# Reading a nanobody interface, one substitution at a time

The target here is an N-acetyltransferase from *Nocardioides*, or possibly one domain of it. Enzymes of this family move an acetyl group from acetyl-CoA onto an amine.

Target sequence: MSEQVDVELDEARQRFVVTVDGVRAGYAGYELDGAVATLAVTVVDPAFGGRGLATRLADAAFEHARTSGWSVVPACSFMAAHVDKHPELADLVAR

The binder is a nanobody, a single antibody domain that usually grips its target through three loops, CDR1 to CDR3.

Starting nanobody: QVQLVESGGGSVQAGGSLRLSCAASGNTISNYGVGWFRQAPGKEREGVAALTAGGDSTYYADSVKGRFTVSLDNAKNTVYLQMNSLKPEDTALYYCAADPDLRYVLSLKDYQYEYWGQGTQVTVSA

Folding the sequences together gives this model.
């Protein structure tokens, strides 16, 4: 039986929020300047660690960036490493 | 859901001290990241101090560093802002704010906080 993992965008607080069975488990925060989104913070609650939740947050953020016409600054260490591992995201990275 | 009520504001002469309280109800405040903000007439609201969940870490705006101290009282479900060496430029409406996602992150950015009190006025006369 797998847990229900969901990621939702909270536009008012400028973060993607991951929940596990409805429990808040982490978020990825961004700062938007025009169409440039700086992903500066990625946090996963230690109680939910080791479940790939930071990757789920990154996937949601980059999918939203593609559909919204954003370019991304991967400003936190997790997001920078994520982009390094996924060359297909290079076209979304801001210069 | 958490409800926040600020108190402890008032009028004081420059050089004086005040302690603001942020009493929480409906949930345990130590599970939230907490921030203190202020807004002077005609100015943008600015972050003053931040506290991670459980009071483990704090951060202060440069303008108040060394004069203001934020603390947590778990037994009273209350966060305090001790304000010393007050200046006329500290005159503002002071707010506390809390957010369940900022448990491990210190933030002075008001848009990142979901829950807000209604504010308590601080007036510092020359």
């Amino acid at each position: 039986m797998s847990e229900q993992v969901d990621v939702e965008l909270d536009e008012a607080r400028q973060r993607f929020v991951v929940t596990v069975d409805g429990v808040r488990a982490g978020y990825a925060g961004y700062e938007l300047d025009g169409a440039v989104a700086t992903l500066a913070v990625t946090v996963v609650d230690p109680a939910f660690g080791g479940r790939g939740l930071a990757t789920r947050l990154a996937d949601a953020a980059f999918e939203h960036a593609r559909t919204s016409g954003w370019s991304v600054v991967p400003a936190c260490s997790f997001m920078a490493a994520h982009v390094d591992k996924h060359p297909e995201l290079a076209d979304l990275v801001a210069r | 859901q958490v409800q926040l009520v600020e108190s402890g504001g008032g009028s004081v002469q420059a050089g004086g001290s005040l302690r603001l309280s942020c009493a929480a109800s409906g949930n345990t405040i130590s599970n939230y990241g907490v921030g203190w903000f202020r807004q002077a007439p005609g100015k943008e609201r600015e972050g003053v101090a931040a506290l991670t969940a459980g009071g483990d870490s704090t951060y202060y705006a440069d303008s108040v560093k060394g004069r203001f101290t934020v603390s947590l009282d778990n037994a009273k479900n209350t966060v305090y802002l001790q304000m010393n060496s007050l200046k006329p430029e500290d005159t503002a409406l002071y707010y506390c704010a809390a957010d369940p996602d900022l448990r491990y992150v210190l933030s002075l950015k008001d848009y990142q906080y979901e829950y807000w009190g209604q504010g308590t006025q601080v007036t510092v006369s020359a």

Residues are numbered sequentially along each chain as shown, not by an antibody scheme. Every structure and every outcome below is computed, not measured, so laboratory experiments could tell a different story.

In the starting model, the long CDR3 loop does nearly all the work. It lies against a stretch of the target rich in arginine: R13, R15 and R24. The binder answers with acids. D99 forms a salt bridge with R15, and D101 forms salt bridges with both R15 and R24 while also touching Y27. P100 rests on R24.

Further along the loop the charges swap, with binder R103 paired to target D45 and binder K109 paired to target E31. Y104 sits against D45 and P46, Y111 against R13 and Q14, and E114 against R13. The backbone of Q112 hydrogen-bonds to R15.

Each variant below is compared with the parent sequence, meaning the best design so far.

## K109->R + Q112->R

Both substitutions fall in the second half of CDR3. The K109->R + Q112->R mutant should bind the target far less avidly than the parent sequence, which stays in place. In the parent, K109 pairs with target E31, and the backbone of Q112 bonds to R15. The variant has no reliably modelled pose, so the fate of those contacts is unknown. Arginine keeps the positive charge at 109, but a second one at 112 would sit close to target R15, and that repulsion may contribute.

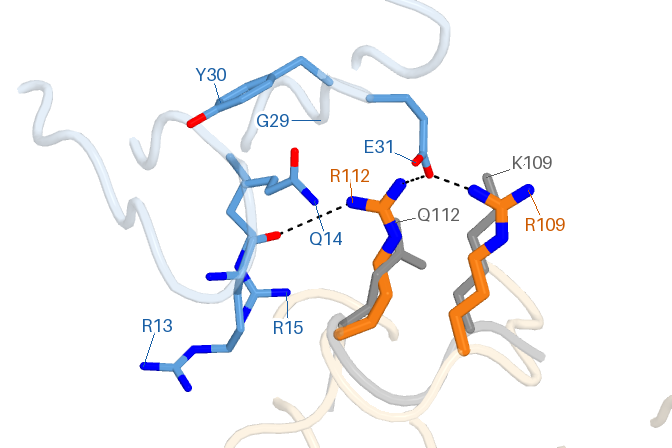
Close-up of K109->R and Q112->R near target residues R13, R15 and E31, with the old side chains in gray, the new ones in orange and the target in blue. In every panel, a dashed line is a polar contact in that particular model; some don't hold up in repeat predictions, and the text doesn't count them.

## D101->W + L102->K + Q112->D

Here an acid becomes a large aromatic, a leucine becomes a lysine, and a glutamine becomes an acid. This variant's affinity probably sinks far below that of the parent sequence, which is kept. D101 had salt bridges to target R15 and R24, L102 made only slight contact with R15 and Y27, and Q112 offered its backbone to R15. Tryptophan cannot replace the lost charge, and K102 adds a positive one near arginines. Either could hurt, but with no dependable pose the three effects cannot be separated.

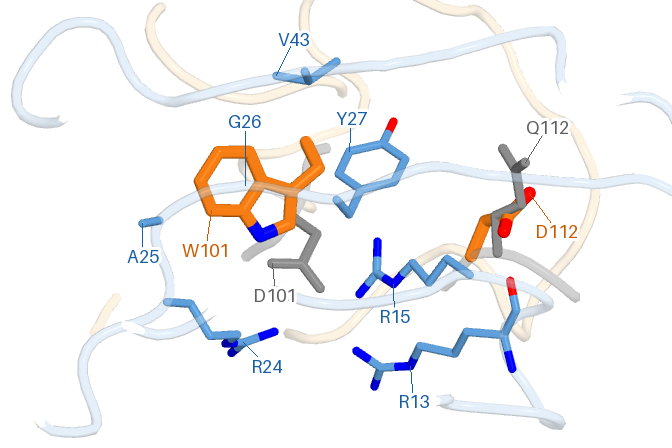
Close-up of D101->W and Q112->D, with target residues R15, R24, Y27 and V43 among those drawn.

## D101->S + R103->K + Y104->H

These three substitutions cluster in the first half of CDR3. With them, the association of this binder with the target seems to deteriorate badly, and the parent sequence is unchanged. Serine is small and uncharged, so it cannot form the salt bridges D101 made with R15 and R24, a plausible source of the loss. Lysine could still pair with target D45 as R103 did, while histidine is smaller and more polar than the tyrosine that sat on D45 and P46. The model gives no trustworthy placement for any of them.

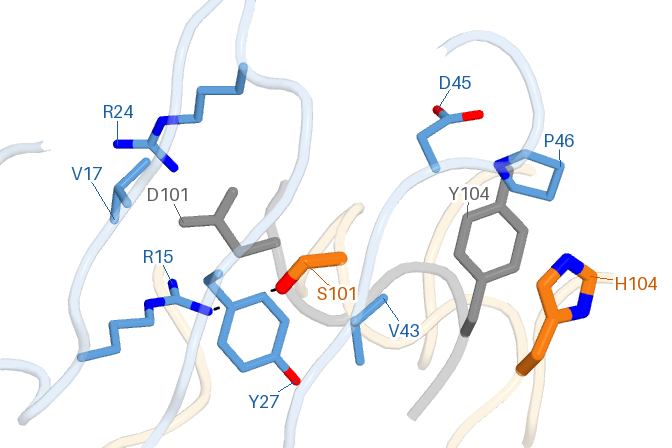
Close-up of D101->S and Y104->H, with target residues R15, R24, D45 and P46 among those drawn.

## K109->G + Q112->H

This pair returns to the second half of the loop. The K109->G + Q112->H mutant should bind the target far less avidly than the parent sequence, which again stands. Glycine has no side chain, so the salt bridge from K109 to target E31 cannot form. That may explain part of the drop, although the histidine at 112 arrives at the same time and the variant's pose is too uncertain to read.

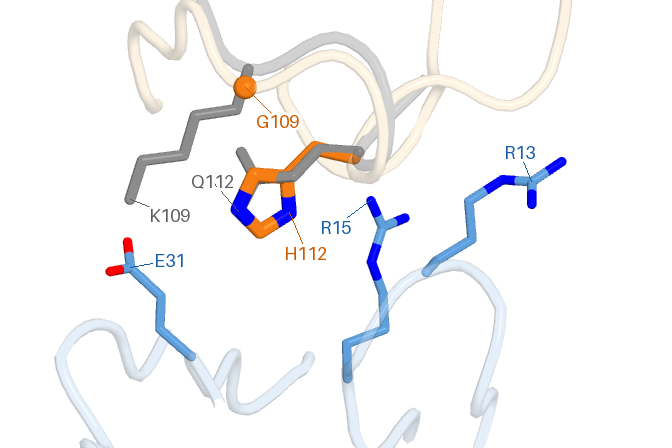
Close-up of K109->G and Q112->H beside target residues R13, R15 and E31.

## R103->K + Y104->F + Y111->R

Two of these changes are conservative, while the third swaps an aromatic for a positive charge. The variant's affinity probably stays level with that of the parent sequence, which is retained. K103 keeps the salt bridge to target D45, and F104 still rests on D45 and P46. At 111 the contact changes character: tyrosine touched R13 and Q14, whereas arginine forms a salt bridge with E31. One reasonable reading is that the new charge pair makes up for the lost aromatic contact.

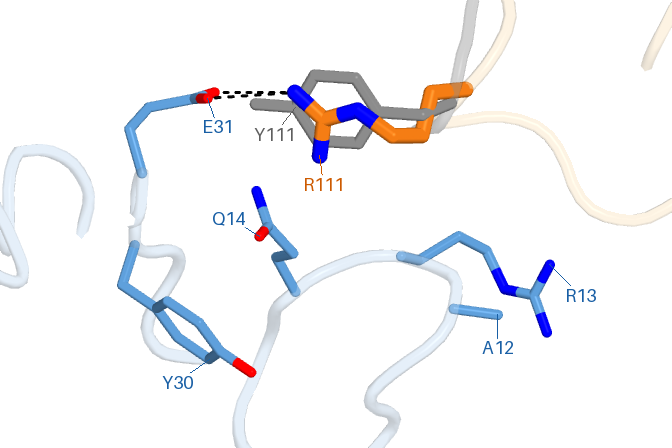
Close-up of Y111->R, with target residues R13, Q14 and E31 among those drawn.

## D101->S + K109->P + Y111->D

This trio touches both halves of CDR3. With it, the association of this binder with the target seems to deteriorate sharply, so the parent sequence carries on. Serine and proline remove two charged partners, one for target R15 and R24 and the other for E31. Y111 gives up its aromatic ring as well. Losing that much charge pairing is a likely cause, but no confident structure shows which change matters most.

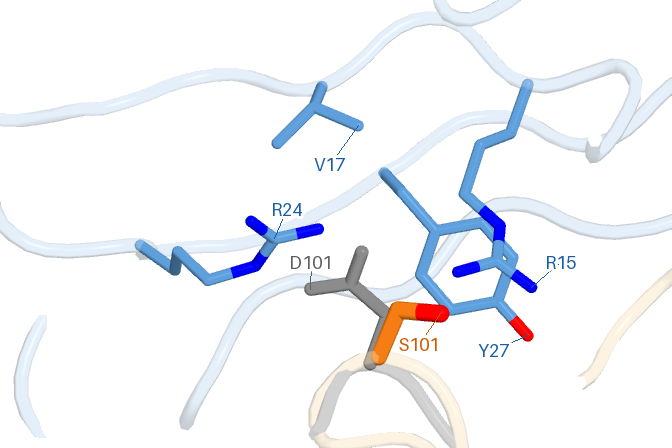
Close-up of D101->S, with the variant laid onto the earlier design's pose, near target residues R15, V17, R24 and Y27.

## Y111->H

This is a single substitution late in CDR3. The Y111->H mutant should bind the target less avidly than the parent sequence, a plain loss though not among the largest, and it is not carried forward. Y111 lies on target R13 and Q14. Histidine is smaller and can carry some positive charge, which would be unwelcome near R13, but the pose is too uncertain to test that idea.

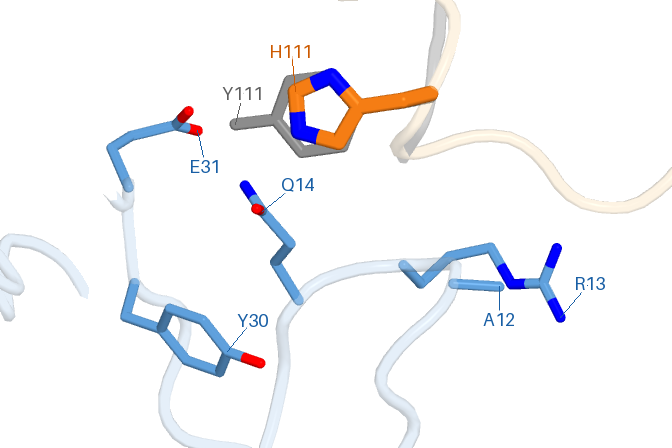
Close-up of Y111->H, with target residues R13, Q14 and E31 among those drawn.

## I29->L

This substitution moves to CDR1. The I29->L variant's affinity probably stays level with that of the parent sequence, which remains the reference. Neither isoleucine nor leucine holds a steady contact with the target, and the two are similar in size and greasiness, so a neutral prediction is unsurprising.

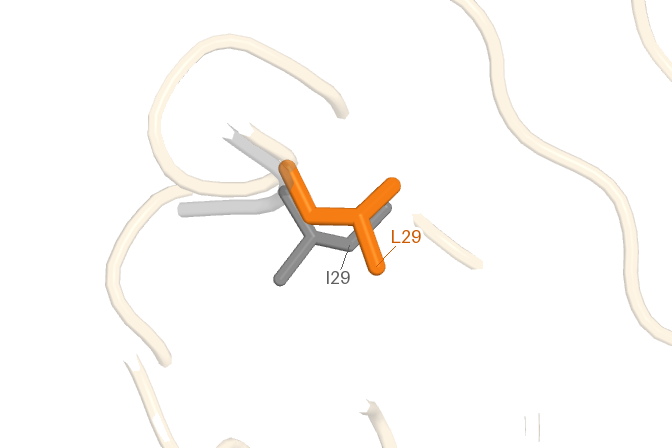
Close-up of I29->L, where no target residue is near enough to be drawn.

## Y111->N

Position 111 changes again, this time to a small polar residue. With Y111->N, the association of this binder with the target seems to hold, and the parent sequence is kept. Asparagine makes only slight contact with target A12 and R13, much less than tyrosine made with R13 and Q14. Meanwhile Q112 gains a hydrogen bond to R15, which may offset the loss.

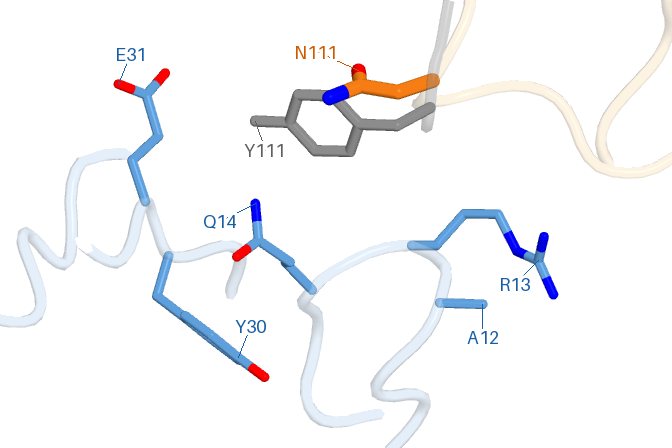
Close-up of Y111->N, with target residues A12, R13 and Q14 among those drawn.

## Y104->H + Y113->E

Two tyrosines are replaced, one in the middle of CDR3 and one near its end. The Y104->H + Y113->E mutant should bind the target far less avidly than the parent sequence, which holds its place. Y104 sits on target D45 and P46, while Y113 only grazes R13. An acid near R13 looks favorable on charge alone, so the smaller, more polar histidine is the likelier suspect. That remains a guess, since the modelled pose is unreliable and the changes came together.

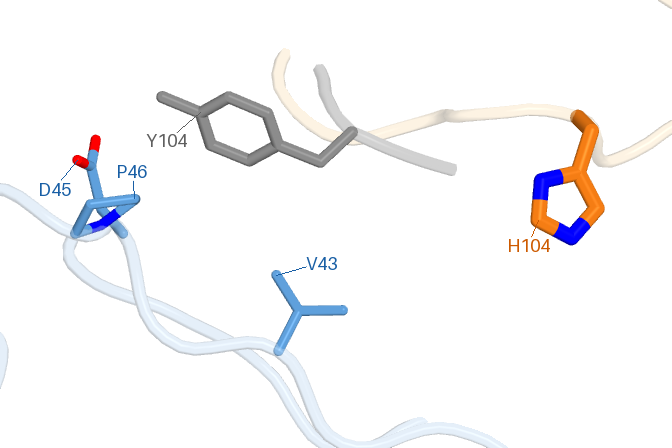
Close-up of Y104->H, with the variant laid onto the earlier design's pose, near target residues V43, D45 and P46.

## D101->E + Y111->N + E114->Y

One acid is lengthened, one tyrosine becomes asparagine, and another acid becomes tyrosine. This variant's affinity probably sinks far below that of the parent sequence, which stays. Glutamate keeps the negative charge at 101, but its longer side chain may not fit between R15 and R24 as aspartate does. At 114, the acid beside target R13 is gone. Asparagine at 111 was neutral alone, so suspicion falls on the other two, though nothing here separates them.

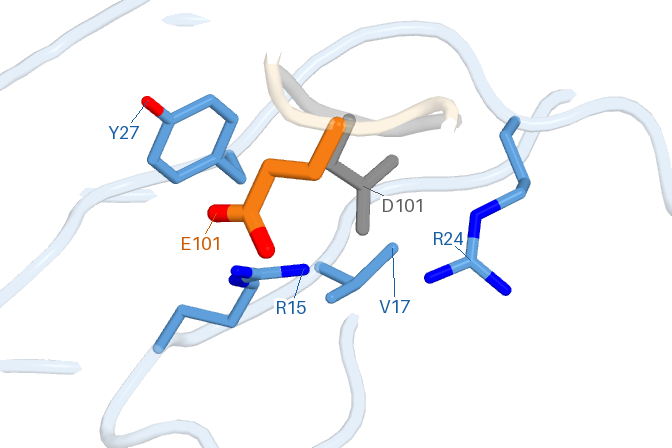
Close-up of D101->E, with the variant laid onto the earlier design's pose, near target residues R15, V17, R24 and Y27.

## Y104->W

A single aromatic is exchanged for a larger one in the middle of CDR3. With Y104->W, the association of this binder with the target seems to improve greatly, and this variant becomes the new parent sequence. Y104 touched only D45 and P46. W104 reaches A25, G26, Y27 and V43 while keeping D45, though P46 drops away. The broader nonpolar surface is the probable benefit.

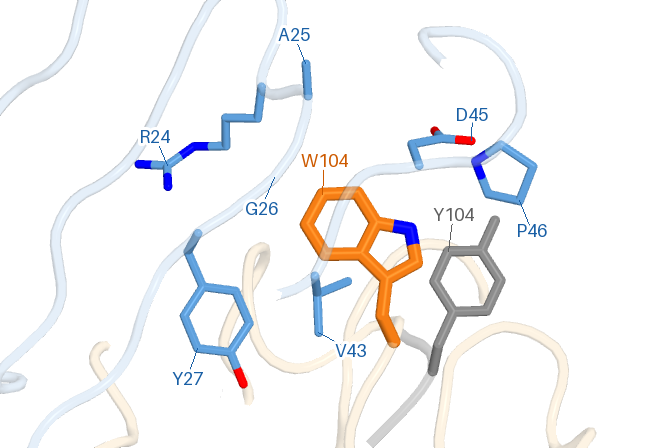
Close-up of Y104->W, with target residues A25, G26, Y27, V43 and D45 among those drawn.

## E114->K

This substitution reverses a charge near the end of CDR3, now with W104 in place. The E114->K mutant should bind the target far less avidly than the parent sequence, which is unchanged. Both side chains lie against target R13, so the listed contact does not explain the drop. The loss of an attractive charge pairing, with like charges in its place, is a possible contributor.

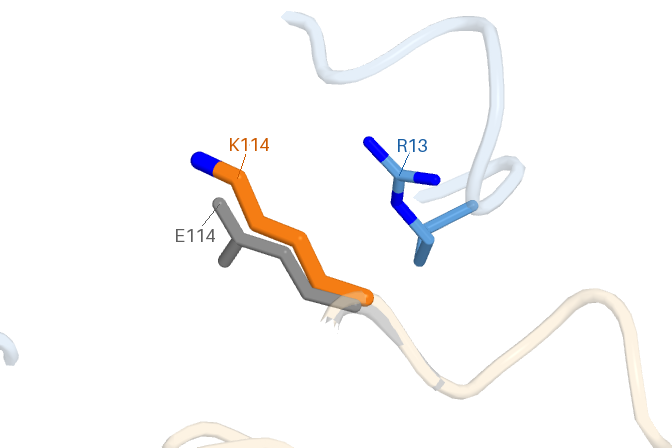
Close-up of E114->K beside target residue R13.

## Y111->F + E114->K

The same charge reversal is now joined by the loss of a hydroxyl at 111. The variant's affinity probably sinks far below that of the parent sequence, which is retained. With W104 present, Y111 both touched R13 and Q14 and hydrogen-bonded to Q14 and E31. Phenylalanine keeps the first set of contacts but cannot make those hydrogen bonds. K114 stays against R13, and D101 loses its contact with V17. The E114->K change alone was already costly, so F111 need not be to blame.

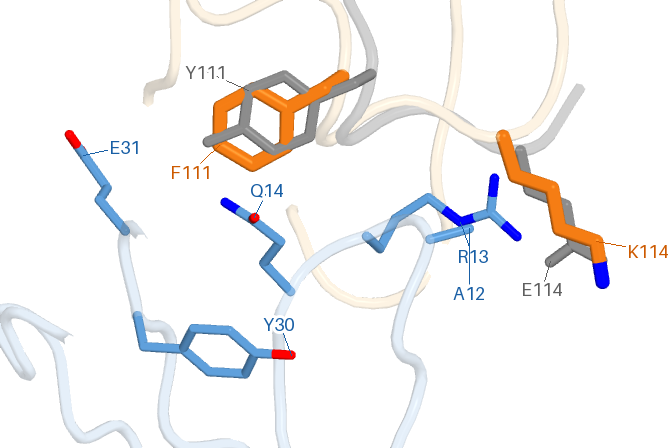
Close-up of Y111->F and E114->K, with target residues R13, Q14 and E31 among those drawn.

## L106->P + Y111->F + E114->K

The previous pair returns with a proline added in the middle of CDR3. With these three, the association of this binder with the target seems to improve plainly, and the variant becomes the new parent sequence. The contacts alone would not suggest it. The hydrogen bonds from Y111 are gone, D101 and V105 no longer touch Y27, and K114 sits close to the like charge of R13.

The only difference from the previous variant is L106->P, so proline turns the outcome around in this setting. Position 106 has no steady target contact before or after. Proline is rigid, and it may help hold the loop in a shape suited to binding.

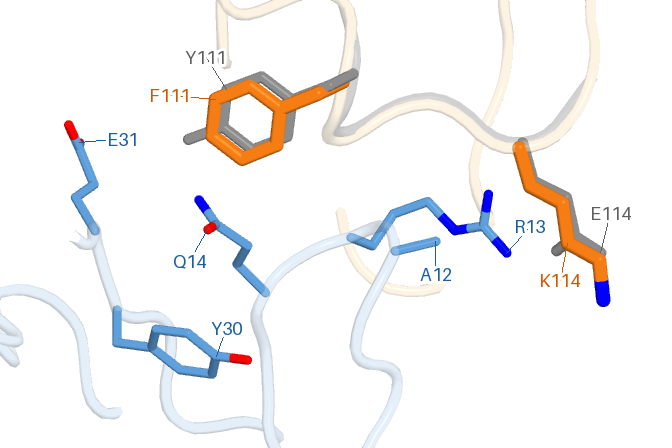
Close-up of Y111->F and E114->K in the variant that also carries L106->P, with target residues R13, Q14 and E31 among those drawn.

## W104->G + F111->Y

One aromatic is removed entirely, and another regains its hydroxyl. The W104->G + F111->Y mutant should bind the target far less avidly than the parent sequence, which stays in place. W104 had been covering R24, A25, G26, Y27, V43 and D45, and G104 holds none of them steadily. Y111 rests on R13 and Q14 just as F111 did. Losing the tryptophan's surface is the likely cause, although the two changes were not tested apart.

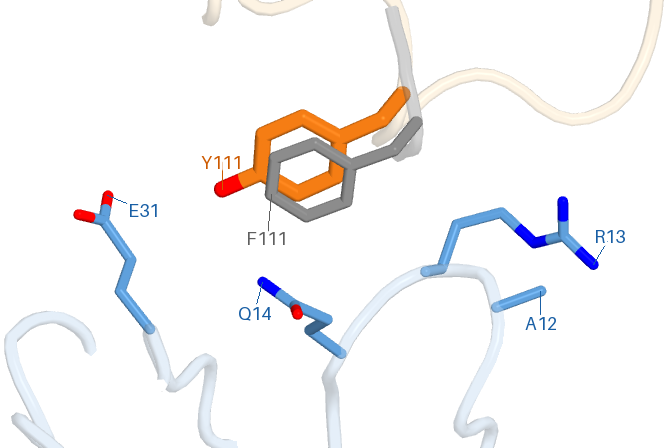
Close-up of F111->Y near target residues A12, R13, Q14 and E31.

## D101->S

Serine returns at 101, this time alone. The D101->S variant's affinity probably sinks far below that of the parent sequence, which remains. D101 forms salt bridges with R15 and R24 and also touches V17. Serine has neither the charge nor much surface to offer instead, a likely reason for the drop, even though the new pose cannot be trusted.

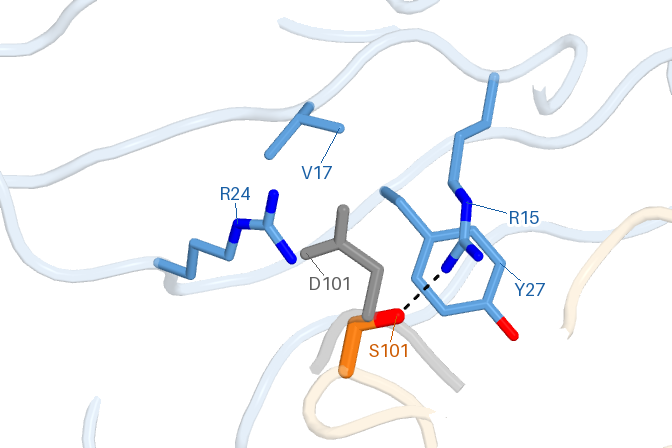
Close-up of D101->S near target residues R15, V17, R24 and Y27.

## D101->A

Alanine is another small, uncharged choice at the same position. With D101->A, the association of this binder with the target seems to deteriorate severely, and the parent sequence is kept. As with serine, the salt bridges to R15 and R24 cannot form, and a lone methyl group covers little of the target. The model again finds no dependable pose.

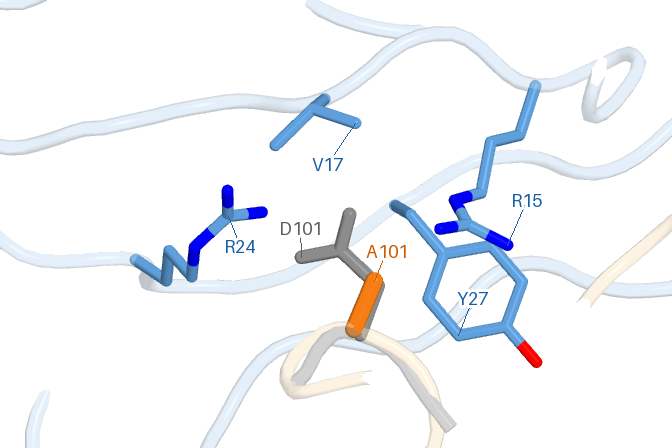
Close-up of D101->A, with the variant laid onto the earlier design's pose, near target residues R15, V17, R24 and Y27.

## N31->T + D101->W

A CDR1 substitution accompanies a large aromatic at 101. The N31->T + D101->W mutant should bind the target far more avidly than the parent sequence, and it takes over as the best design. W101 gives up both salt bridges but spreads across R15, V17, V18, T19, R24, G26 and Y27. That wide contact with both arginine and nonpolar side chains probably outweighs the lost charge pairing. Residue 31 has no steady contact before or after, so its share is unclear.

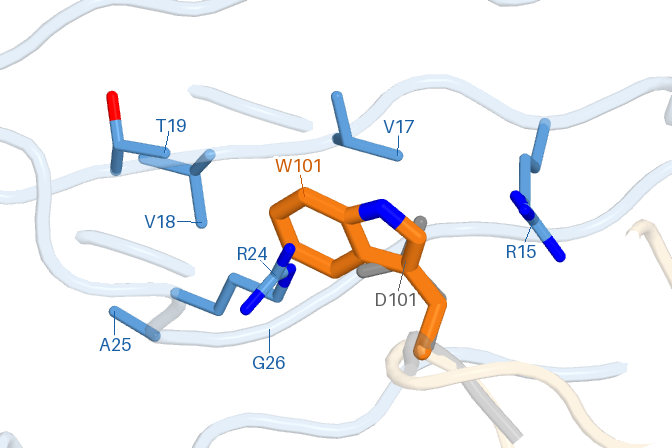
Close-up of D101->W, with target residues R15, V17, V18, T19 and R24 among those drawn.

## The final design

The last variant is the overall best, and it is predicted to bind far more strongly than the starting nanobody. It carries N31->T, D101->W, Y104->W, L106->P, Y111->F and E114->K.

Final nanobody: QVQLVESGGGSVQAGGSLRLSCAASGNTISTYGVGWFRQAPGKEREGVAALTAGGDSTYYADSVKGRFTVSLDNAKNTVYLQMNSLKPEDTALYYCAADPWLRWVPSLKDFQYKYWGQGTQVTVSA

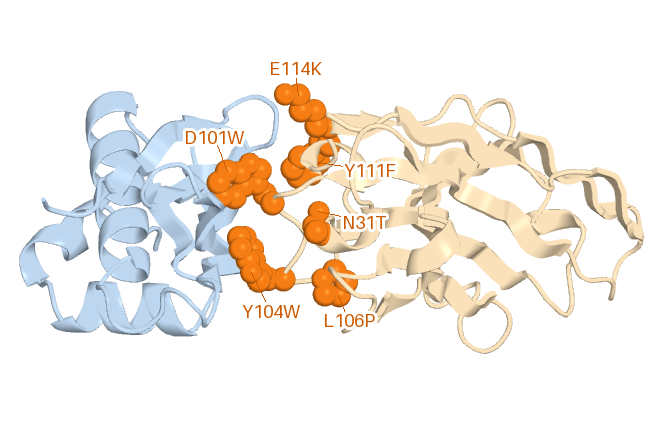
The whole final complex, with the target in pale blue, the binder in pale orange and the side chains that differ from the start shown as orange spheres.

## What this target wants from a binder

The predictions favor two broad aromatic side chains in CDR3. Position 104 has the clearest case: tryptophan alone brings a large predicted gain by covering the target from A25 to Y27, along with V43 and D45. Phenylalanine appears in a neutral combination, while histidine and glycine appear only in poor ones.

Position 101 needs either a well-placed acid for R15 and R24 or a large aromatic surface across that strand region. Serine and alanine each fail alone, so small side chains are best avoided. Tryptophan's success came with N31->T and after other changes to the loop. An earlier combination containing W101 did poorly, so its surroundings seem to matter.

Charge still counts around the edges. D99 stays paired with target R15, and K109 with E31. Every combination that replaced K109 did badly, which favors keeping the lysine, though none tested it alone. The same caution applies to Q112, whose backbone bonds to R15.

Position 111 is more forgiving. Asparagine is neutral alone, arginine and phenylalanine appear in acceptable combinations, and histidine is worse. At 114, lysine beside target R13 is costly alone but tolerated with P106 and F111. That makes P106 a useful reminder that a residue with no steady target contact can still matter, perhaps by shaping the loop that carries the others.